# Reading the Surface of a Response Regulator

Start with the target's surface. The binder covers one face of a small signalling domain, a two-component system response regulator from Enterobacteriaceae. Proteins of this family typically receive a phosphoryl signal from a partner kinase. The covered face is mostly a helix, with the turn that follows it and a neighbouring strand.

Target sequence: MTHDNIDILVVDDDISHCTILQALLRGWGYNVALANSGRQALEQVRERVFDLVLCDVRMAEMDGIAR

The binder is an antibody Fv, one heavy-chain and one light-chain variable domain, numbered sequentially along each chain.

Starting design: VH: EVQLVESGGGLVQPGGSLRLSCAASGFTFDDYWLDWVRQAPGKGLEWVADVFLPNLNTIYNQRFKGRFTLSVDRSKNTLYLQMNSLRAEDTAVYYCARDDIRIRALDYWGQGTLVTVSS VL: DIQMTQSPSSLSASVGDRVTITCKASQDISFSLAWYQQKPGKAPKLLIYSASSLHTGVPSRFSGSGSGTDFTLTISSLQPEDFATYYCQQLFSNETTFGQGTKVEIK

Here is the predicted structure of the unmutated complex.
């Protein structure tokens, strides 16, 4: 069973966290995009719809990350 | 020590089939992908497919979908690439390589095995 | 899919020169880029991962920089053993792709 129709955005300013999460989620069949700042996350959200956004609590203060 | 050893290359006619092997040793399966990457003579690198070793989930380059299939024999720690309906353009050295989830890069490569598709 | 375009396709330089190779992605790939060196008849060897992190055992004359769409591999002082073809690879999308390669020739 594949999850390749499920889009996830990983937002974390720690490159190591982004890398590990991307690799694991890709291994479980998800489509994963990365952002390591709130600005980059907003750019990604404007370009496409994500089913889930995983983010650092501090980055959650930036408007427009979810939906 | 990490080792990846490819085998199974050779000469095959167009339309034929071939199964490549990559024997892996020196690491546990927990945090790695194994990839196939090919290189036609005098050309660049082309990613073929990979498998996530913990759950055996596979991802293919769409150019090869339907013709190439990955499988893993855990008892032999061996990755296979089954290639069907081979064409002259599939002539290449086929490399096995390892992707560490912590770095997302191909940190170890085998020596490659040559596949020649010719009449 | 994401296309990776390397520049130049080939170059000639002298021992001791600073060499710069660029890789441009067709879309934002954040930091998800690796650089490889391949000598004739050999498998590729990892140089740089995550755009700028040096892989273990790689000489410090190699460095990587960039993020987003524009990336650079730099060799600060070219050595005779650096004659090779260099490839970038994006690992941002599920279907990872390589650049076309840059051949570095020593004068």
């Amino acid at each position: 069973m594949t999850h390749d129709n499920i889009d996830i955005l990983v937002v974390d300013d720690d490159i190591s966290h982004c890398t590990i999460l991307q690799a694991l989620l890709r291994g479980w069949g998800y489509n994963v995009a990365l952002a390591n700042s709130g600005r980059q996350a907003l750019e990604q959200v404007r370009e496409r719809v994500f089913d889930l956004v995983l983010c650092d609590v501090r980055m959650a203060e930036m408007d427009g990350i979810a939906r | 020590e990490v080792q990846l050893v490819e085998s199974g290359g050779g000469l095959v006619q167009p339309g034929g089939s071939l199964r490549l092997s990559c024997a892996a040793s020196g690491f546990t399966f927990d945090d790695y992908w194994l990839d196939w990457v090919r290189q036609a003579p005098g050309k660049g690198l082309e990613w073929v497919a990979d498998v996530f070793l913990p759950n055996l989930n596979t991802i293919y380059n769409q150019r090869f979908k339907g013709r190439f299939t990955l499988s893993v024999d855990r008892s032999k720690n061996t990755l296979y690439l089954q290639m069907n309906s081979l064409r002259a353009e599939d002539t290449a050295v086929y490399y096995c390589a390892r992707d560490d989830i912590r770095i997302r890069a191909l940190d170890y490569w085998g020596q490659g095995t040559l596949v020649t598709v010719s009449s | 899919d994401i296309q990776m375009t390397q520049s130049p396709s080939s170059l000639s330089a002298s021992v001791g020169d600073r060499v710069t190779i660029t890789c441009k992605a067709s879309q934002d790939i954040s930091f998800s880029l690796a650089w490889y060196q391949q000598k004739p008849g050999k498998a590729p060897k990892l140089l740089i991962y995550s755009a700028s992190s040096l892989h273990t055992g790689v000489p410090s004359r190699f460095s990587g920089s960039g993020s987003g769409t524009d990336f650079t591999l730099t060799i600060s002082s070219l050595q005779p053993e650096d004659f090779a073809t260099y490839y970038c690879q994006q690992l941002f999308s599920n279907e990872t792709t390589f650049g076309q390669g840059t051949k570095v020739e020593i004068k």

Along the target's helix lie I15, C18, T19, I20, A23 and L24, largely greasy or small. Near its end comes R26, a positive charge, then G27 and W28. The strand offers N31, A33 and L34. In the starting model, the heavy chain covers the end of the helix, with heavy-chain D50 in a salt bridge to target R26. Light-chain F31 and the third light-chain loop reach the strand.

Structures and outcomes here are all computed: each effect is an interface score from a structure prediction model, and no experiment has confirmed any of them. Each variant is compared with the reference, the best design so far.

## The first light-chain loop and the tip of the third heavy-chain loop

Light-chain F31 sits in CDR-L1, against target I15, C18, L34 and N36. Is F31W expected to increase the affinity of the binder for the target?

Prediction: No; no change is expected, and the reference stays as it is. W31 keeps all four of those neighbours and adds a hydrogen bond to target T19. Perhaps one large aromatic ring simply does the work of another here; the extra bond brings no predicted gain.

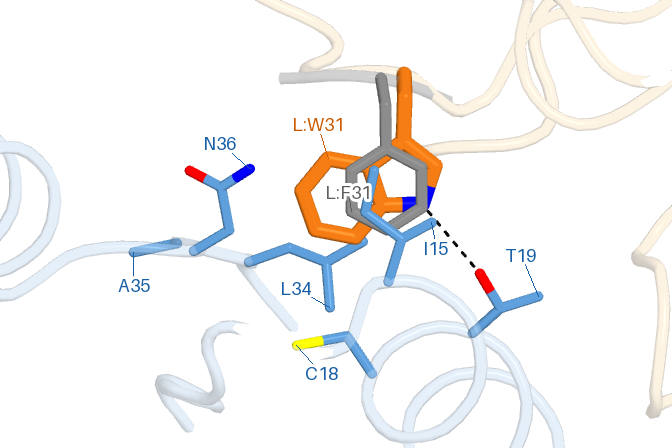
Light-chain F31W, with the old side chain in gray, the new one in orange and target I15, C18, T19, L34, A35 and N36 in blue. Here and below, any dashes link polar atoms that lie close in one sampled model; the description keeps to bonds found in a majority of the models.

Next door, light-chain S30 makes only slight contact with target L34 and Q40. Could you give me your best estimate of whether S30K strengthens, weakens or preserves binding to the target?

Prediction: Weakens, by this estimate, and by a large margin; the reference is kept. The model finds no reliable placement for K30, so the contacts say little about the cause. One inference is that a long, charged side chain is poorly accommodated beside L34.

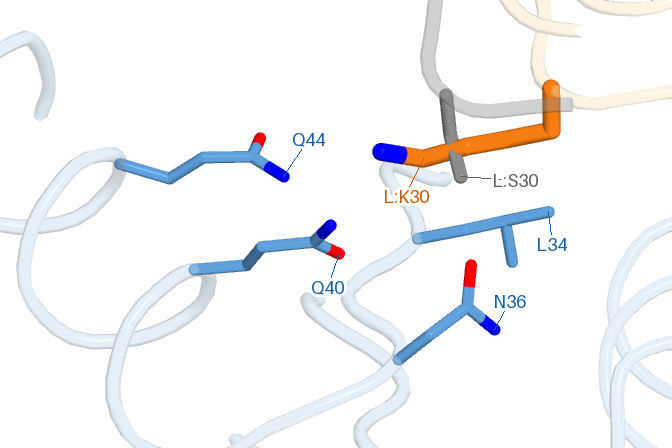
Light-chain S30K, drawn with target L34, N36, Q40 and Q44.

Now cross to CDR-H3, where heavy-chain I103 lightly brushes target T19. Should I expect I103V to boost binding?

Prediction: No, expect no change; the reference stands. V103 makes the same light contact with T19. Valine is a slightly smaller greasy side chain, and a position that touches so little probably has little to lose from the trim.

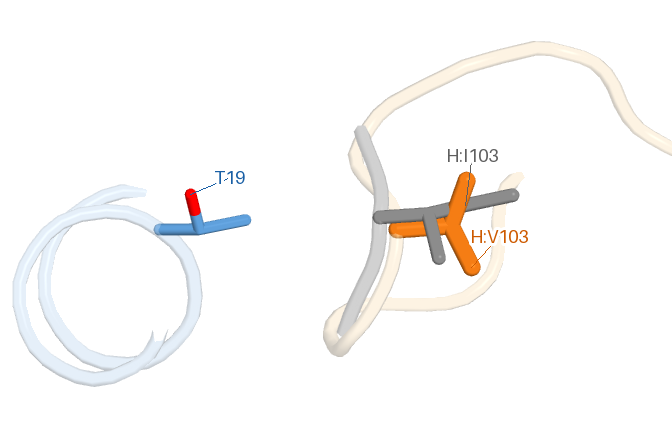
Heavy-chain I103V, drawn with target T19.

Back to light-chain S30, this time with an aromatic ring. Is S30F expected to increase the affinity of the binder for the target?

Prediction: No; a decrease is expected, and the reference is unchanged. Yet F30 does gain contact, resting firmly against target L34 and Q40 where serine only grazed them. The model also loses the nearby like charges of light-chain D28 and target E43, which ought to help if anything. The contacts don't explain the decline, though the ring's bulk may carry a cost.

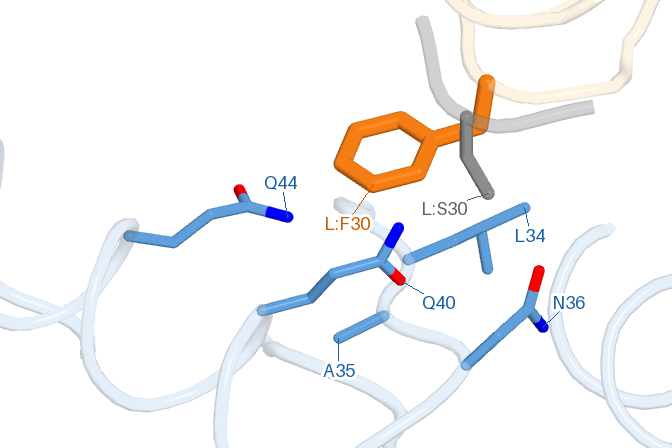
Light-chain S30F, drawn with target L34, A35, N36, Q40 and Q44.

Heavy-chain R104, in CDR-H3, lies along target T19 and A23, with its positive charge close to that of target R26. Could you give me your best estimate of whether R104P strengthens, weakens or preserves binding to the target?

Prediction: Weakens, by this estimate, so the reference remains. P104 keeps T19 but gives up A23, and the whole modelled pose shifts. Heavy-chain F52 and P54 gain contact with target W28, and light-chain S32 gains a hydrogen bond to target Q22. Against that, heavy-chain D50 loses its salt bridge with R26, I59 leaves R26 and I101 leaves A23. Losing that charge pairing is a likely part of the cost, and removing the like charge at 104 doesn't make up for it.

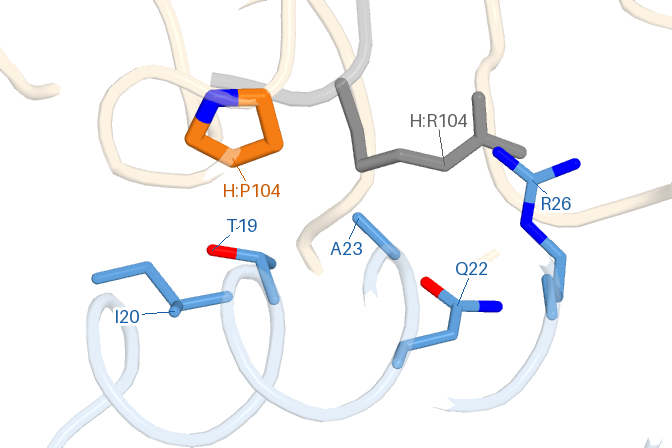
Heavy-chain R104P, drawn with target T19, I20, Q22, A23 and R26.

What if the ring at light-chain position 30 carries a hydroxyl group? Should I expect S30Y to boost binding?

Prediction: No, expect a decline; the reference holds. Y30 leaves L34 and instead rests against target Q40 and Q44, with a hydrogen bond to Q44. New contacts again fail to bring a better result. Lysine, phenylalanine and tyrosine are all much larger than serine, so size is the simplest shared suspect.

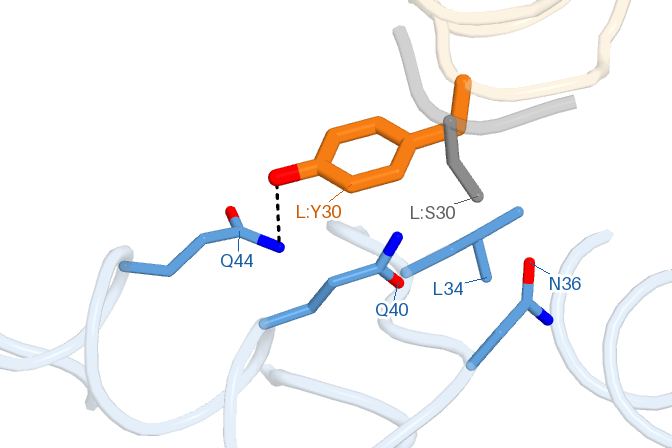
Light-chain S30Y, drawn with target L34, N36, Q40 and Q44.

## The third light-chain loop against the strand

Light-chain F92, in CDR-L3, uses its backbone to hydrogen-bond target Q22, while its ring lies on target A33. Is F92L expected to increase the affinity of the binder for the target?

Prediction: Yes, an increase is expected, and F92L joins the reference. L92 keeps the backbone bond, which doesn't depend on the side chain, and moves its greasy contact from A33 to target L34. Elsewhere, heavy-chain R104 gains a hydrogen bond to Q22, and the D28–E43 closeness disappears. A plausible reading is that a smaller, flexible aliphatic group suits this patch better than a ring.

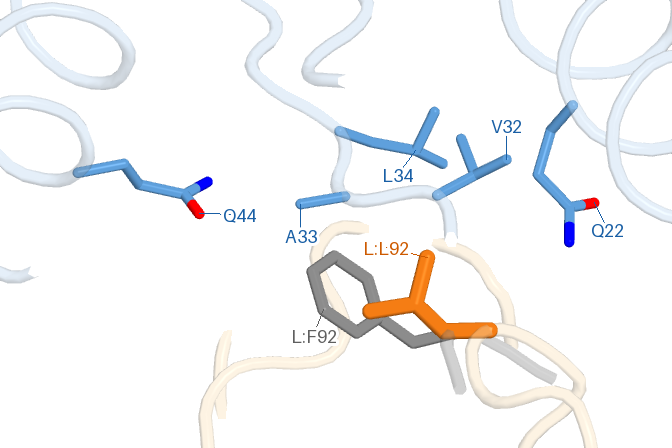
Light-chain F92L, drawn with target Q22, V32, A33, L34 and Q44.

If leucine serves here, would its branched isomer? Could you give me your best estimate of whether L92I strengthens, weakens or preserves binding to the target?

Prediction: Preserves it, by this estimate, and the reference keeps leucine. I92 retains the backbone bond to Q22 and touches both A33 and L34. The two side chains are equally greasy and equal in size, which probably makes them interchangeable here.

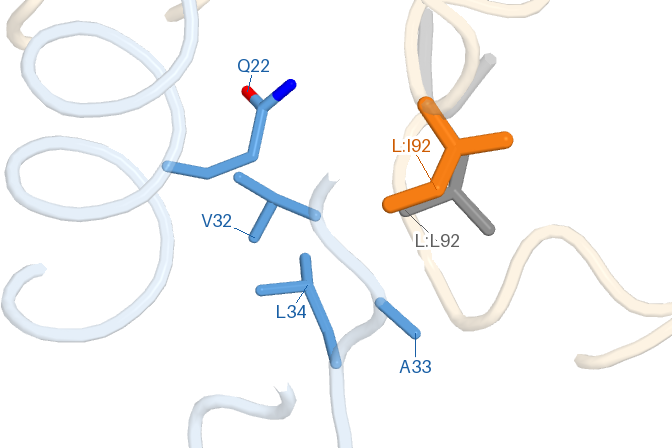
Light-chain L92I, drawn with target Q22, V32, A33 and L34.

## The second heavy-chain loop and its neighbour in the third

Heavy-chain I59, in CDR-H2, leans on target R26. Should I expect I59V to boost binding?

Prediction: No, expect no change; the reference retains isoleucine. V59 is a little smaller, and its contact with R26 thins to a light touch. The model apparently tolerates that small loss, perhaps because other binder residues also hold R26.

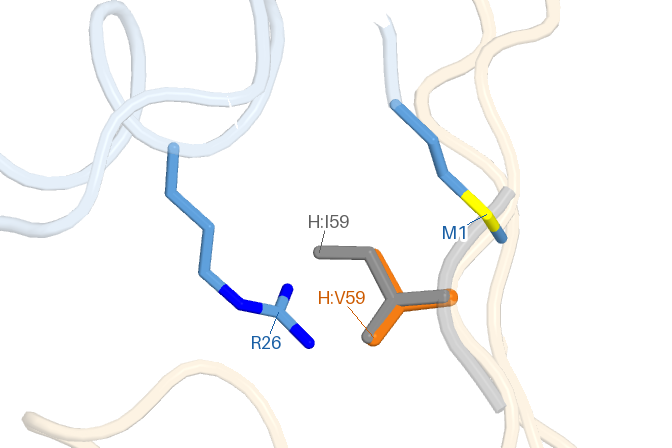
Heavy-chain I59V, drawn with target M1 and R26.

One of those residues is heavy-chain D50, whose negative charge forms the salt bridge with R26. Is D50Y expected to increase the affinity of the binder for the target?

Prediction: No; a large decrease is expected, and the reference is untouched. Y50 settles into no steady contact with the target, and the salt bridge is gone. Heavy-chain I59 also leaves R26, while light-chain N94 trades its backbone bond to R26 for side-chain contact. The likeliest reason is charge: an uncharged tyrosine can't pair with arginine as aspartate does.

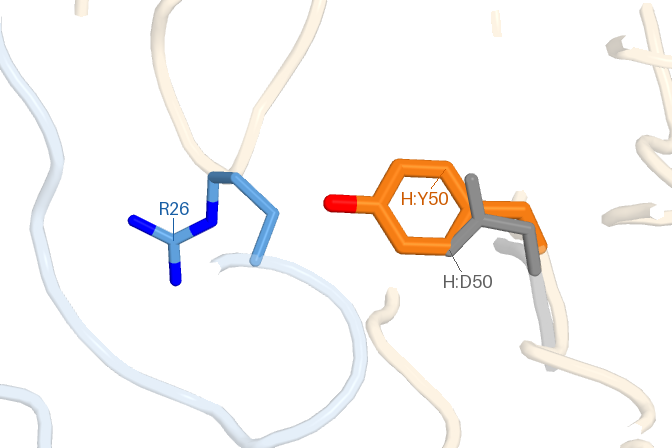
Heavy-chain D50Y, drawn with target R26.

Perhaps tyrosine is just too big. Asparagine nearly matches aspartate in size but has no charge. Could you give me your best estimate of whether D50N strengthens, weakens or preserves binding to the target?

Prediction: Weakens, by this estimate, though less severely than tyrosine; the reference keeps D50. N50 also lacks a steady target contact. Heavy-chain W33 gains target A23 and light-chain N94 gains a hydrogen bond to R26, while heavy-chain I59 leaves R26 and I101 leaves target L24. With size nearly constant, the missing charge is the natural explanation.

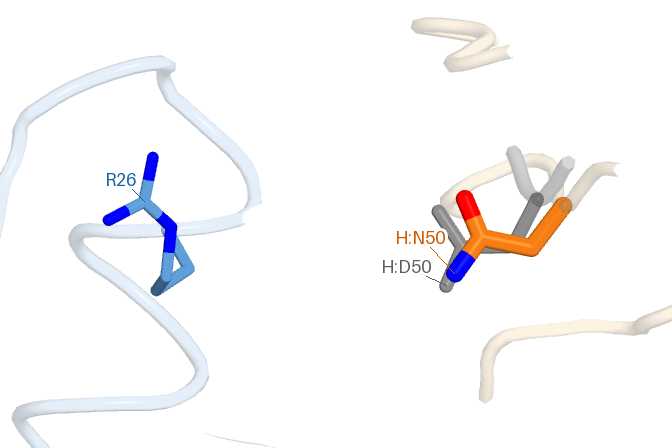
Heavy-chain D50N, drawn with target R26.

In CDR-H3, heavy-chain R102 lies against target I20. Should I expect R102D to boost binding?

Prediction: No, expect a decline, so the reference stays put. D102 only skims T19 and I20. Aspartate is much shorter than arginine and has the opposite charge, so it probably can't cover the greasy isoleucine as arginine's long chain does.

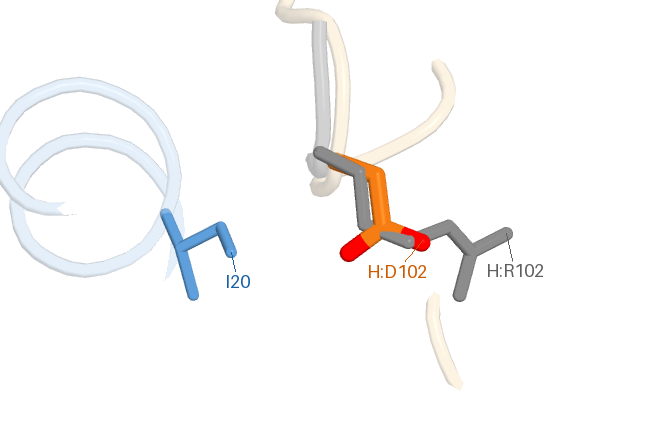
Heavy-chain R102D, drawn with target I20.

## From the turn after the helix back to its greasy face

Light-chain N94, in CDR-L3, hydrogen-bonds target R26 through its backbone and target N31 through its side chain. Is N94K expected to increase the affinity of the binder for the target?

Prediction: Yes, an increase is expected, and N94K is carried forward with F92L. K94 keeps the backbone bond to R26. Its longer side chain forms a salt bridge with target D4, hydrogen-bonds the backbone of target G29, and lies along G29, Y30 and N31. The hydrogen bond to N31 is lost. The new pairing of opposite charges is a reasonable explanation for the gain.

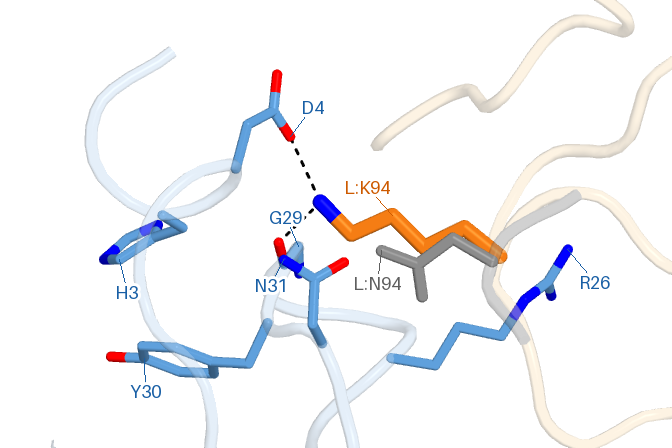
Light-chain N94K, drawn with target H3, D4, R26, G29, Y30 and N31.

The reference has changed since tryptophan was tried at light-chain position 31. Could you give me your best estimate of whether F31W now strengthens, weakens or preserves binding to the target?

Prediction: Preserves it, by this estimate, and the reference keeps F31. W31 holds the earlier neighbours, adds target A35 and again hydrogen-bonds T19. Light-chain S30 swaps its packing on L34 for a hydrogen bond to that residue's backbone. In both settings, the larger aromatic appears merely equivalent.

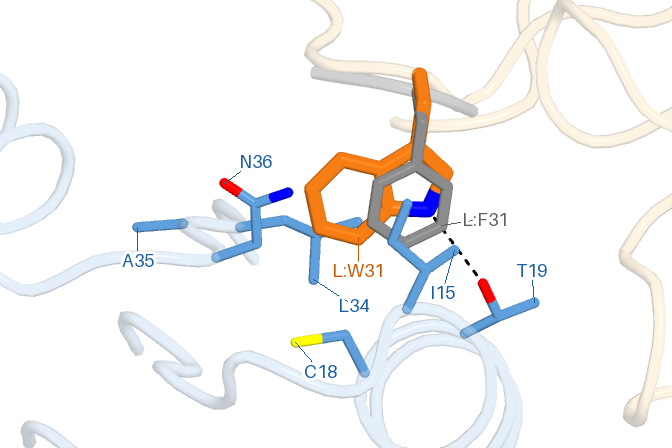
Light-chain F31W on the updated reference, drawn with target I15, C18, T19, L34, A35 and N36.

Heavy-chain W33, in CDR-H1, covers target R26 and G27. Should I expect W33F to boost binding?

Prediction: Yes, a boost is likely, and W33F enters the reference. F33 still covers R26 and G27 and now meets A23 as well, while light-chain K94 gives up its contact with N31. Perhaps the smaller ring fits more closely beside the small residues A23 and G27.

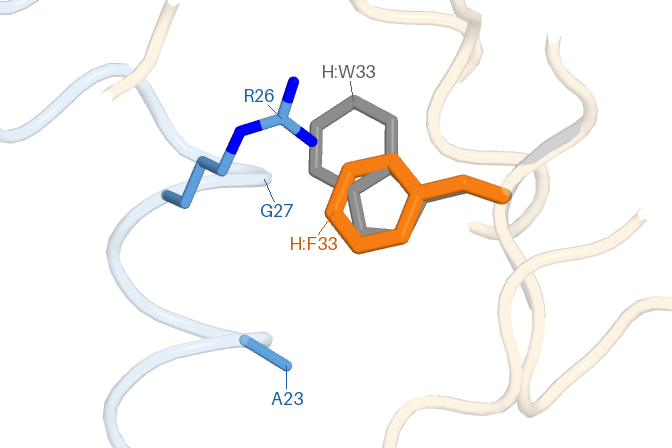
Heavy-chain W33F, drawn with target A23, R26 and G27.

Heavy-chain R104 now hydrogen-bonds Q22 while still sitting close to the like charge of R26. Is R104I, which removes that charge, expected to increase the affinity of the binder for the target?

Prediction: No; a decrease is expected, and the reference keeps arginine. I104 rests on T19, Q22 and A23, so greasy contact survives, but the hydrogen bond to Q22 is lost. Heavy-chain F52 also leaves L24. Isoleucine has no polar group to replace that bond, which may explain the drop.

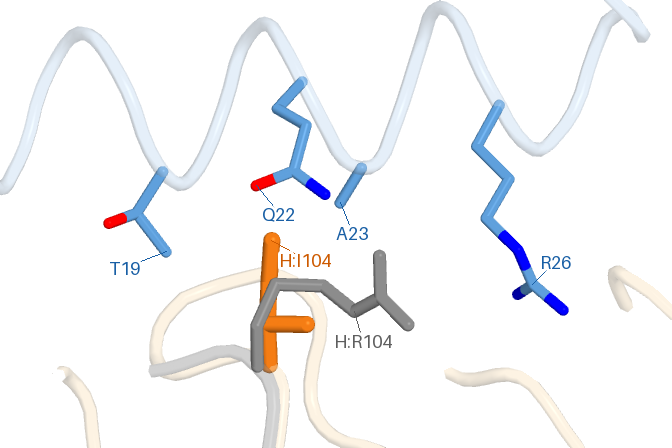
Heavy-chain R104I, drawn with target T19, Q22, A23 and R26.

Heavy-chain I101, also in CDR-H3, sits on target A23. Could you give me your best estimate of whether I101L strengthens, weakens or preserves binding to the target?

Prediction: Preserves it, by this estimate, and the reference keeps I101. L101 moves from A23 to I20, and heavy-chain F33 loses its contact with R26. One greasy side chain replaces another of equal size, and the helix seems to offer either a suitable neighbour.

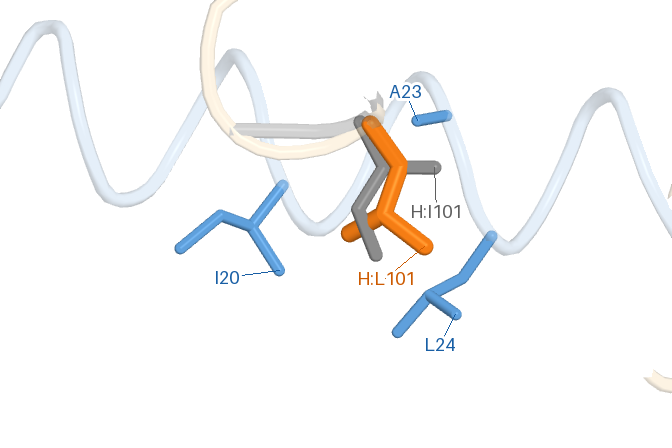
Heavy-chain I101L, drawn with target I20, A23 and L24.

The best design overall therefore carries light-chain F92L, light-chain N94K and heavy-chain W33F. It is predicted to be far better than the start, with a confidently modelled interface.

Final design: VH: EVQLVESGGGLVQPGGSLRLSCAASGFTFDDYFLDWVRQAPGKGLEWVADVFLPNLNTIYNQRFKGRFTLSVDRSKNTLYLQMNSLRAEDTAVYYCARDDIRIRALDYWGQGTLVTVSS VL: DIQMTQSPSSLSASVGDRVTITCKASQDISFSLAWYQQKPGKAPKLLIYSASSLHTGVPSRFSGSGSGTDFTLTISSLQPEDFATYYCQQLLSKETTFGQGTKVEIK

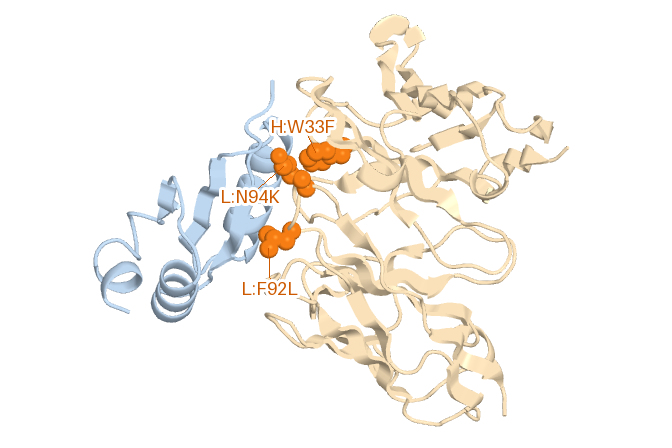
The whole final complex, with the target in pale blue, the binder in pale orange and the side chains that differ from the start as orange spheres.

## What this target wants from a binder

The predictions favor a negative charge facing target R26. Heavy-chain D50 supplies it, and neither asparagine nor tyrosine is an adequate substitute. They also favor a lysine at light-chain 94, within reach of D4 and the turn after the helix.

Along the helix, the predictions favor phenylalanine over tryptophan at heavy-chain 33 and arginine at heavy-chain 102 and 104. At 104, proline and isoleucine both lose ground despite removing a like charge near R26, although proline also shifts the pose. Aliphatic side chains suit heavy-chain 59, 101 and 103, where close relatives score alike.

Facing the strand, light-chain 92 favors leucine or isoleucine over phenylalanine, and light-chain 31 accepts either large aromatic tried. Light-chain 30 is best left as serine: every larger replacement tried is predicted to weaken binding, even those that gain contacts. More contact, then, is not by itself a sign of a better design.